# Designing a minibinder for a Cytophagales topology modulation protein

The target is the topology modulation protein from Cytophagales, possibly a single domain of it: MKRIAIFGSPGSGKSTLARKLSAQTGLPVVHLDRYYFNPGWVITSDAVFRQAITRAIAAECWITDGNYTTESQLTGRLDRADTLILLECPRWLCLWRVIRRIVSYYGRVRPDQAPGCPERLDWGFLRFVWQFPTKVERTRQLLLSLSDQKRVYFLRNKAEIEQFLATATTSEPEIGSSLLPPDRIDHA

The starting design is a 65-residue minibinder: MSKYTDFEREIIEMLIIAAEEMAKELGVDNITDDNYEALAEWMDEDELEFFKKGLKIAKEYLEEQ

Structure prediction before any mutation:
């Protein structure tokens, strides 16, 4: 595994998985959300965002964290990835994790440290998270269509994530031409 | 007057919605039971402790309404 793309709803744990995989593999992490916003004030245009993604995925080794399904097709993120991971977190857990993040930042917001997101307590955004399962299902179908060309994993809970991480570690030394992803594990 | 700000009330109500969906998926009757063992499959210790505190606040909120 050299180029890993991680997908999932807000609150699904994508960034945590990306960091754990990076620690195990030595692969650098790219958090795509950081390209979408300029510091503090400007939403990046679609063209600039896609160019930033294209530049980031040109390297031979990476872990990319972010859902951005349309941009992933247009920039070649899906084509260049050798491993595709979808976190299928239940929506109640995703919502709870978003709430925890909002509460944590709100309690720490200072006038001179407005990096916290009180404005991110938005019923529109929370409703978006609640309705996100439709987008997850479309992403699932897209990644399934690539499963004969790439390693594709659907991970739902802590145990499946831990089993995936254990398998990724043990497959590195002697896995060249004979490696096939464990089909039964991918379907759990 | 309520002892909760509008912000706190909205957060508590959203937490209740998430907890009720969890209860339905896990097959338990409601969010007030000690069903924390099943949550360890999903949450680490820090998340679980935060969630327990949230459920306690939600229980108190519902009893005061």

All structures and binding effects here are computed estimates, which only experiments could confirm.

1. How does the variant with K24R and F50E compare with the starting design in predicted binding? It is predicted to bind more tightly and becomes the current lead. Phe50, in the binder's third helix, lies against the target's Trp96, Arg100 and Val103. Glu50 gives up Val103, stays beside Trp96 and forms a salt bridge with Arg100, a natural partner for an acid. The binder's Glu47 also gains a hydrogen bond to the target's Trp96. Neither lysine nor arginine at position 24, in the first helix, touches the target steadily. The new contacts cluster around position 50, but the two mutations arrive together, so neither can take the credit.

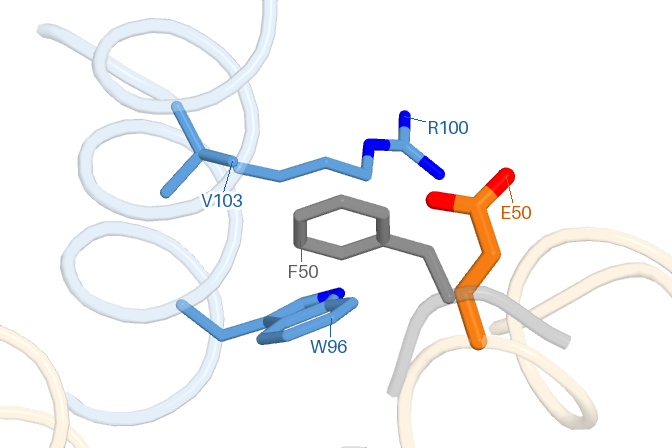
F50E beside the target's Trp96, Arg100 and Val103, with the old side chain in gray, the new one in orange and target residues in blue. Throughout, dashed lines are the polar contacts of just the one model drawn; the text follows the consensus of the predictions, so the two can differ.

2. Is E21D a help, a hindrance or neither for predicted binding? A help, and it is carried forward. In the binder's first helix, Glu21 forms a salt bridge with the target's Arg91 and touches Trp92 and Trp130. Asp21 keeps these and adds a hydrogen bond to the backbone of Trp92. Being one carbon shorter, it probably holds its carboxylate where both partners are within reach.

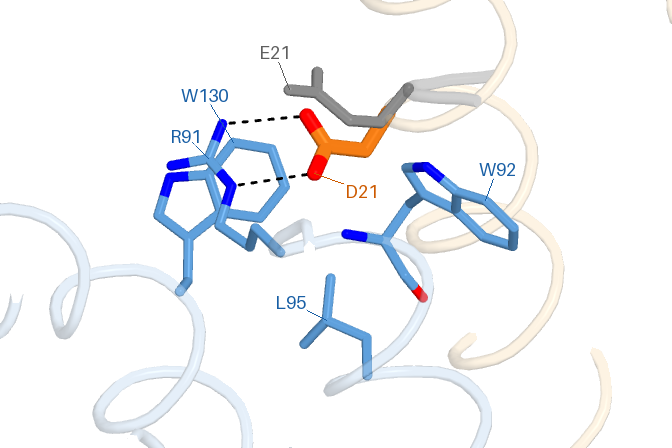
E21D with the target's Arg91, Trp92, Leu95 and Trp130.

3. What would you expect M22A, E47P and F51K together to do to binding? They are predicted to weaken it greatly, and the current lead stays. Before the change, the binder's Met22 rests on the target's Trp92, and its Phe51, in the third helix, on Trp92 and Trp96. The binder's Glu47 hydrogen-bonds to Trp96 and pairs with the target's Arg97 and Arg100. The variant cannot be placed on the target reliably, so its contacts are unknown. Lost nonpolar surface, lost salt bridges and a lysine near an arginine-rich patch could all contribute.

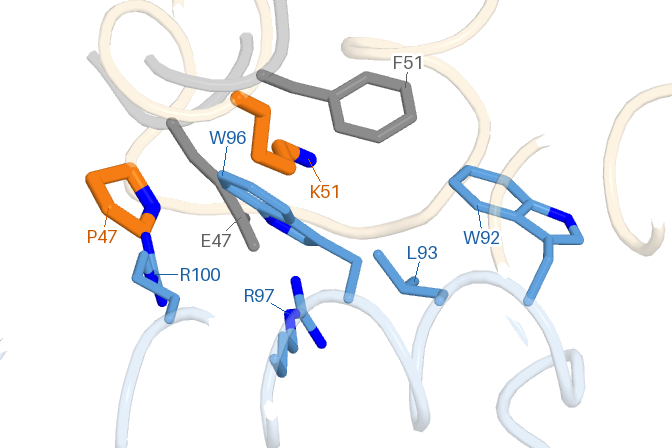
E47P and F51K laid onto the earlier design's pose, with the target's Trp92, Leu93, Trp96, Arg97 and Arg100.

4. How does the W42Y variant compare with the current lead? It is predicted to bind about as well, and is not adopted. Trp42, in the binder's second helix, sits against the target's Pro90, Trp92, Leu93, Arg156 and Asn157, while its backbone hydrogen-bonds to Arg97. Tyrosine keeps everything except Arg156, which suggests that a smaller ring covers enough of this site.

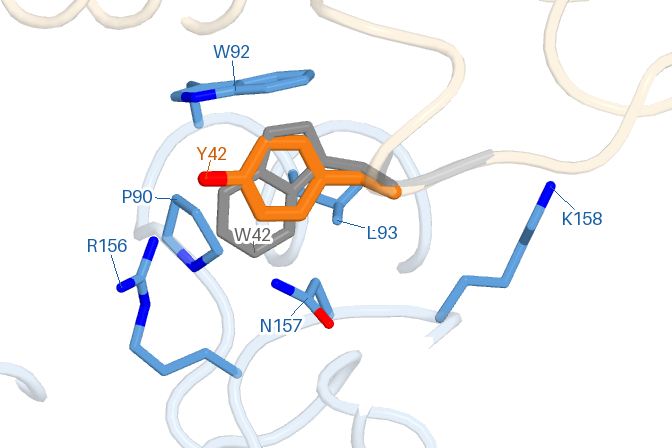
W42Y with the target's Pro90, Trp92, Leu93, Arg156, Asn157 and Lys158.

5. Do E47V and F51L together help, hinder or make no difference? They are a large predicted hindrance and are dropped. The binder's Val47 still touches the target's Arg100, but cannot make the salt bridges or the hydrogen bond of Glu47. Leu51 reaches only the target's Trp96, whereas Phe51 also reaches Trp92. The binder's second helix loses hydrogen bonds to the target's Asn157 and Lys158 as well. Either mutation, or both, could be responsible.

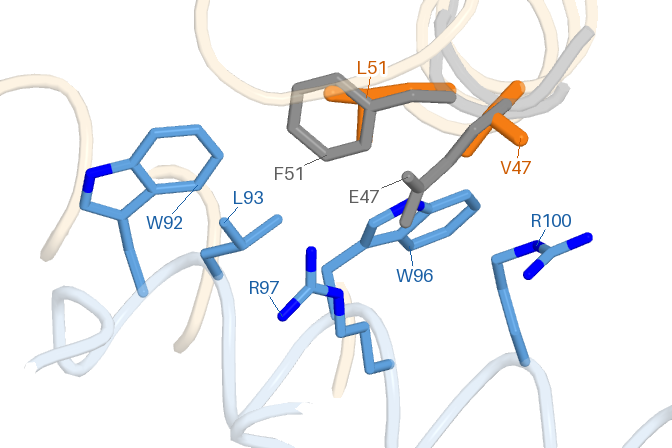
E47V and F51L with the target's Trp92, Leu93, Trp96, Arg97 and Arg100.

6. What might A18V, M22L and E25A do to the strength of binding? They are predicted to strengthen it, and this variant becomes the current lead. All three lie in the binder's first helix. Ala18 touches only the target's Leu95, while the larger Val18 also reaches Trp96. Leu22 takes over methionine's contact with the target's Trp92, and Ala25 only grazes that ring, which Glu25 lay against. The binder's Leu15 also gains contact with the target's Ile99. A closer nonpolar fit is a plausible explanation, though no mutation is tested alone.

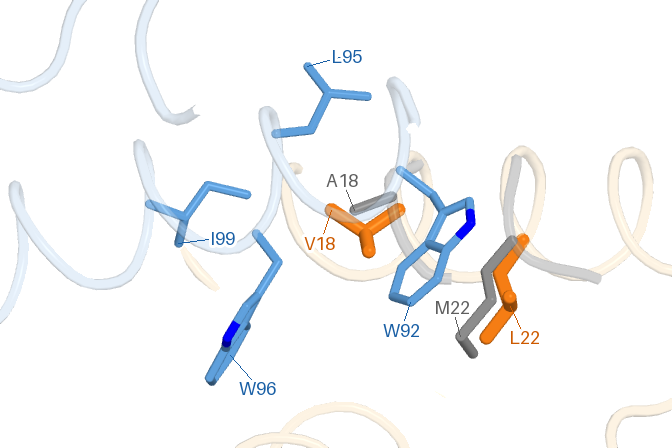
A18V and M22L with the target's Trp92, Leu95, Trp96 and Ile99.

7. How well does the W42M variant bind beside the current lead? About equally well in the prediction, so Trp42 stays. Methionine loses the target's Trp92 and Arg156 but keeps Pro90, Leu93, Asn157 and the backbone hydrogen bond to Arg97. A long nonpolar side chain apparently serves here as well as a ring.

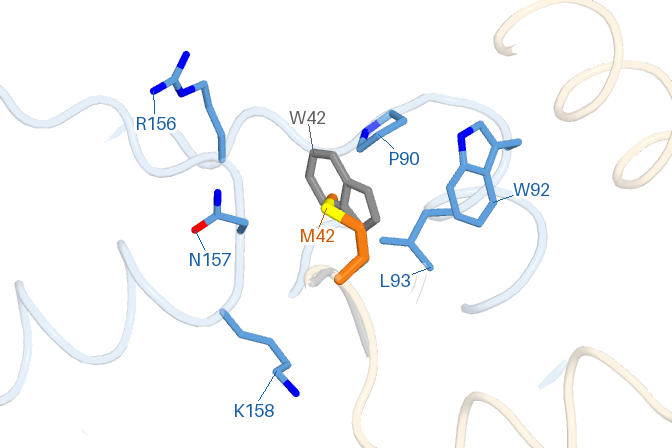
W42M with the target's Pro90, Trp92, Leu93, Arg156, Asn157 and Lys158.

8. What is your verdict on L15I: help, hindrance or neither? Neither, by prediction, and the binder keeps Leu15. From the first helix, leucine and isoleucine both nestle against the target's Trp96 and Ile99. They have the same size and nonpolar character, and the site seems indifferent to where the chain branches.

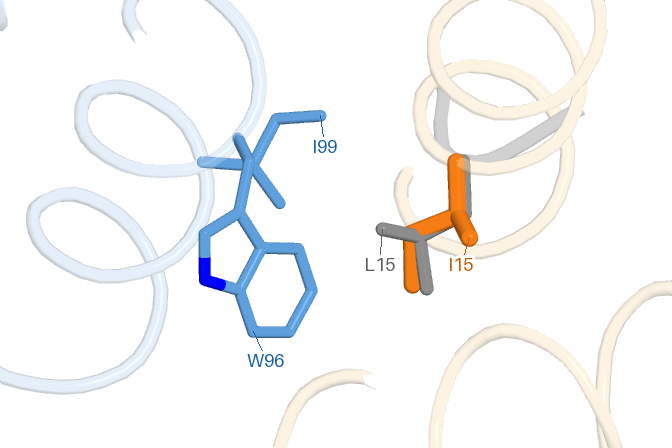
L15I with the target's Trp96 and Ile99.

9. What effect would you expect from E13W with W42S? Binding is predicted to weaken sharply, and the pair is discarded. In the current lead, Glu13 of the first helix touches the target's Trp123, and Trp42 covers the patch around the target's Pro90 and Leu93. No dependable bound arrangement emerges for the variant. Serine may be too small and polar for a site that accepts tyrosine and methionine, but a bulky Trp13 could also interfere.

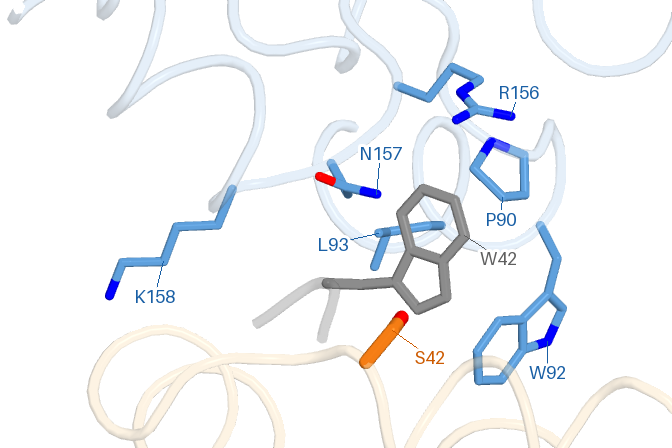
W42S with the target's Pro90, Trp92, Leu93, Arg156, Asn157 and Lys158.

10. How does the variant with L15F, L39F and F51V compare with the current lead? It is predicted to bind far more weakly and is set aside. The binder's Phe15 keeps the target's Trp96 but loses Ile99, and Val51 keeps Trp96 but loses Trp92. Phe39, in the second helix, touches Trp92 just as leucine does. That helix also loses hydrogen bonds to the target's Asn157 and Lys158. Moving bulk around may disturb how the helices sit, although the blame cannot be divided. Every variant so far that replaces Phe51 fares badly, always in company with other mutations.

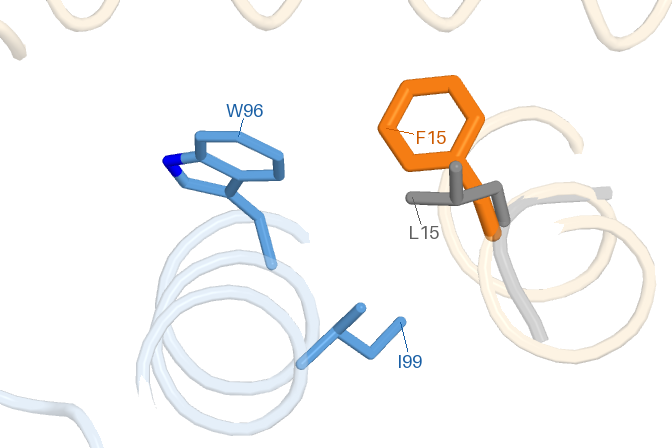
L15F with the target's Trp96 and Ile99.

11. Is E41V a help, a hindrance or neither? Neither, really, in the computed result, so Glu41 remains in the binder's second helix. Valine loses the hydrogen bond to the target's Asn157 but preserves the one between its own backbone and that of Lys158. The bond to Asn157 therefore looks dispensable.

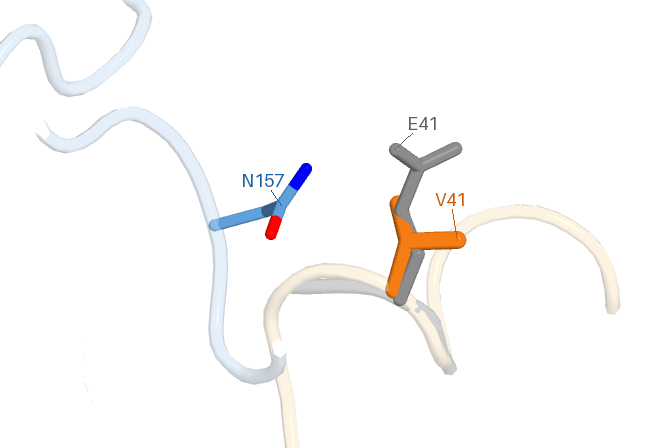
E41V with the target's Asn157.

12. What should R24Q and E50V do to binding, if anything? Probably nothing, according to the prediction, and the current lead is unchanged. The binder's Arg24 now lies near the target's Arg91, and Gln24 removes this meeting of like charges while making no lasting contact. Val50 stays against the target's Trp96 but gives up the salt bridge with Arg100. The two effects might cancel, or both might be small.

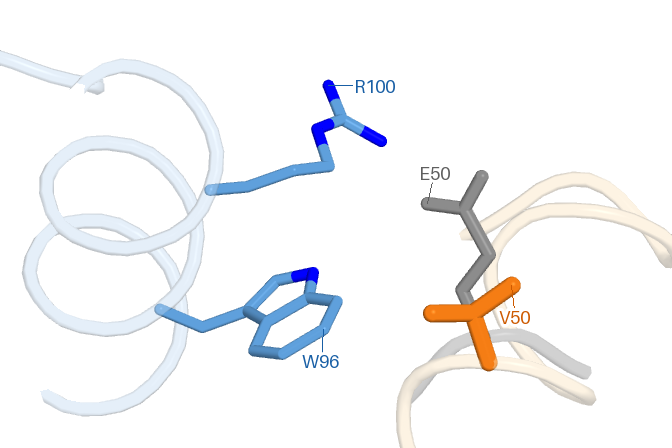
E50V with the target's Trp96 and Arg100.

13. How does the E50D variant compare with the current lead? Its predicted binding is much the same, so Glu50 is kept. The shorter acid still touches the target's Trp96 and pairs with Arg100. Unlike the same shortening at binder position 21, it gains no new bond.

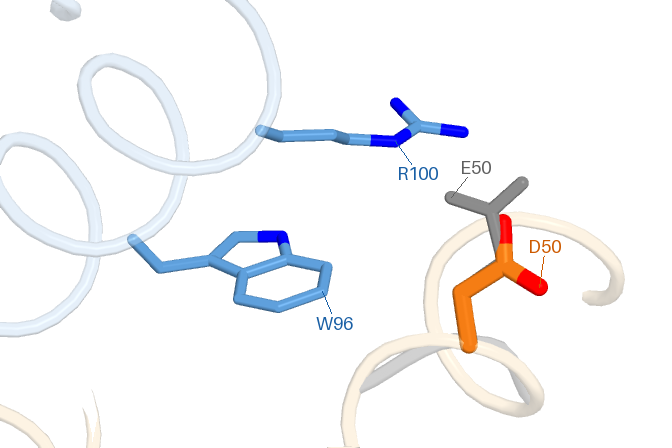
E50D with the target's Trp96 and Arg100.

14. Are M14A and W42Y together a help, a hindrance or neither? Neither is the prediction, and they are not carried forward. Met14, in the binder's first helix, touches the target's Ile99, Leu121, Trp123 and Leu126, while alanine retains only Ile99 and Trp123. Tyr42 again loses only the target's Arg156. Meanwhile the binder's Phe7 trades the target's Leu121 for Ile102 and Arg120, and its Glu10 gains a salt bridge with Arg120. This adjustment may make up for the smaller side chain.

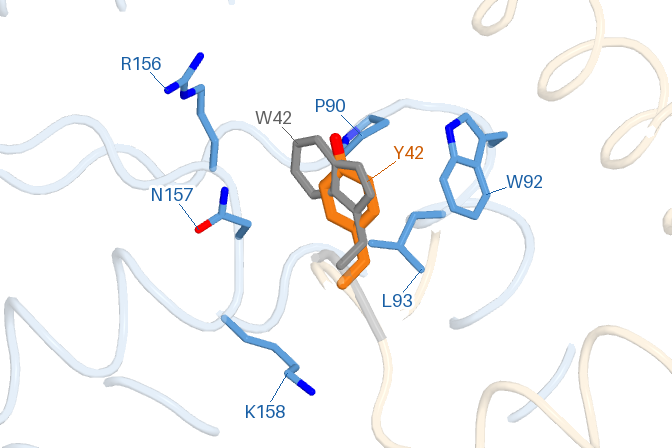
W42Y with the target's Pro90, Trp92, Leu93, Arg156, Asn157 and Lys158.

15. What would you expect E50L to do to binding? It is predicted to change little, and is not taken up. Leucine keeps the contact with the target's Trp96 but cannot pair with Arg100. With no second mutation to mask the loss, this suggests that the salt bridge is optional.

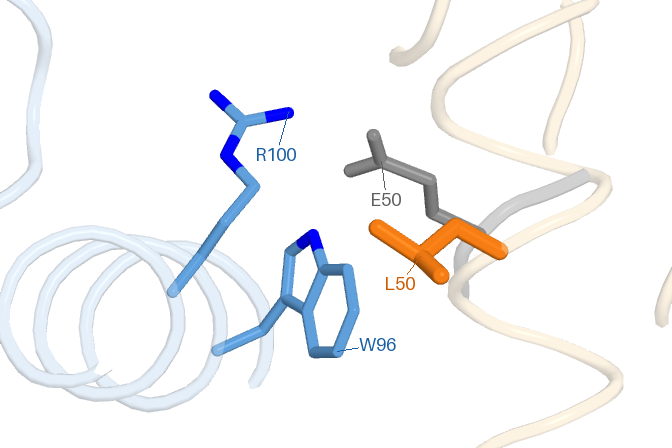
E50L with the target's Trp96 and Arg100.

16. How does the E50Q variant bind relative to the current lead? It is predicted to bind about the same, and the current lead stands. Glutamine has nearly glutamate's shape without its charge, and it too keeps the target's Trp96 while losing the salt bridge with Arg100. The gain in variant 1 is thus hard to attribute to that bridge, and the contacts leave its cause unsettled.

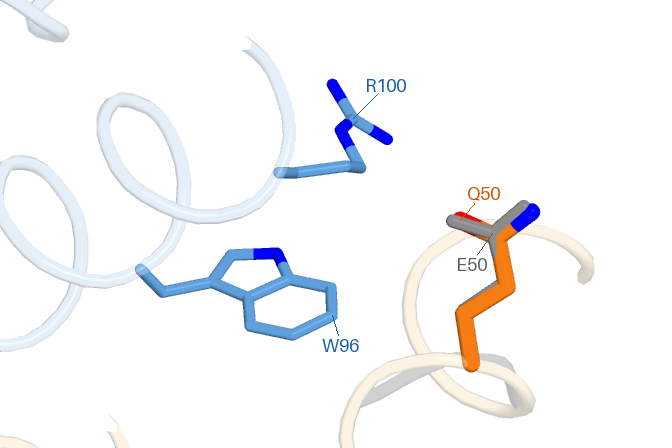
E50Q with the target's Trp96 and Arg100.

The best design overall is variant 6, which carries A18V, E21D, M22L, K24R, E25A and F50E. Its interface is modelled with confidence, and it is predicted to bind far better than the starting design.

Its sequence is: MSKYTDFEREIIEMLIIVAEDLARALGVDNITDDNYEALAEWMDEDELEEFKKGLKIAKEYLEEQ

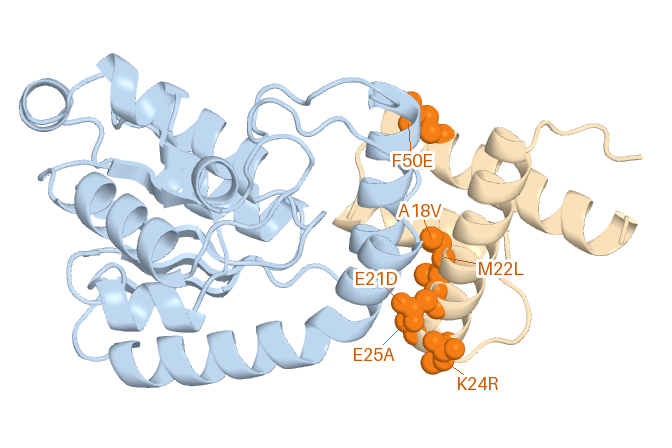
The final complex, with the target in pale blue, the binder in pale orange and side chains that differ from the start as orange spheres.

The predictions favor a binder that surrounds the target's Trp92 and Trp96, and the neighboring Leu95 and Ile99, with fitted nonpolar side chains: leucine or isoleucine at binder position 15, Val18, Leu22, Leu39 and Phe51. Position 42 does well with tryptophan, tyrosine or methionine against the target's Pro90 and Leu93. Among polar residues, the best evidence is for the binder's Asp21, which engages both the target's Arg91 and the backbone of Trp92. The binder's Glu47, facing the target's Trp96, Arg97 and Arg100, also looks worth keeping.

Binder position 50 accepts acidic, neutral polar and aliphatic side chains alike, position 41 accepts valine, and position 14 tolerates alanine in the one combination tried. The predictions disfavor the combinations that replace Phe51, whether alongside the loss of Glu47 or with bulkier rings at 15 and 39, and the pairing of Ser42 with Trp13. These warnings all come from grouped mutations, so they apply most firmly to those groups.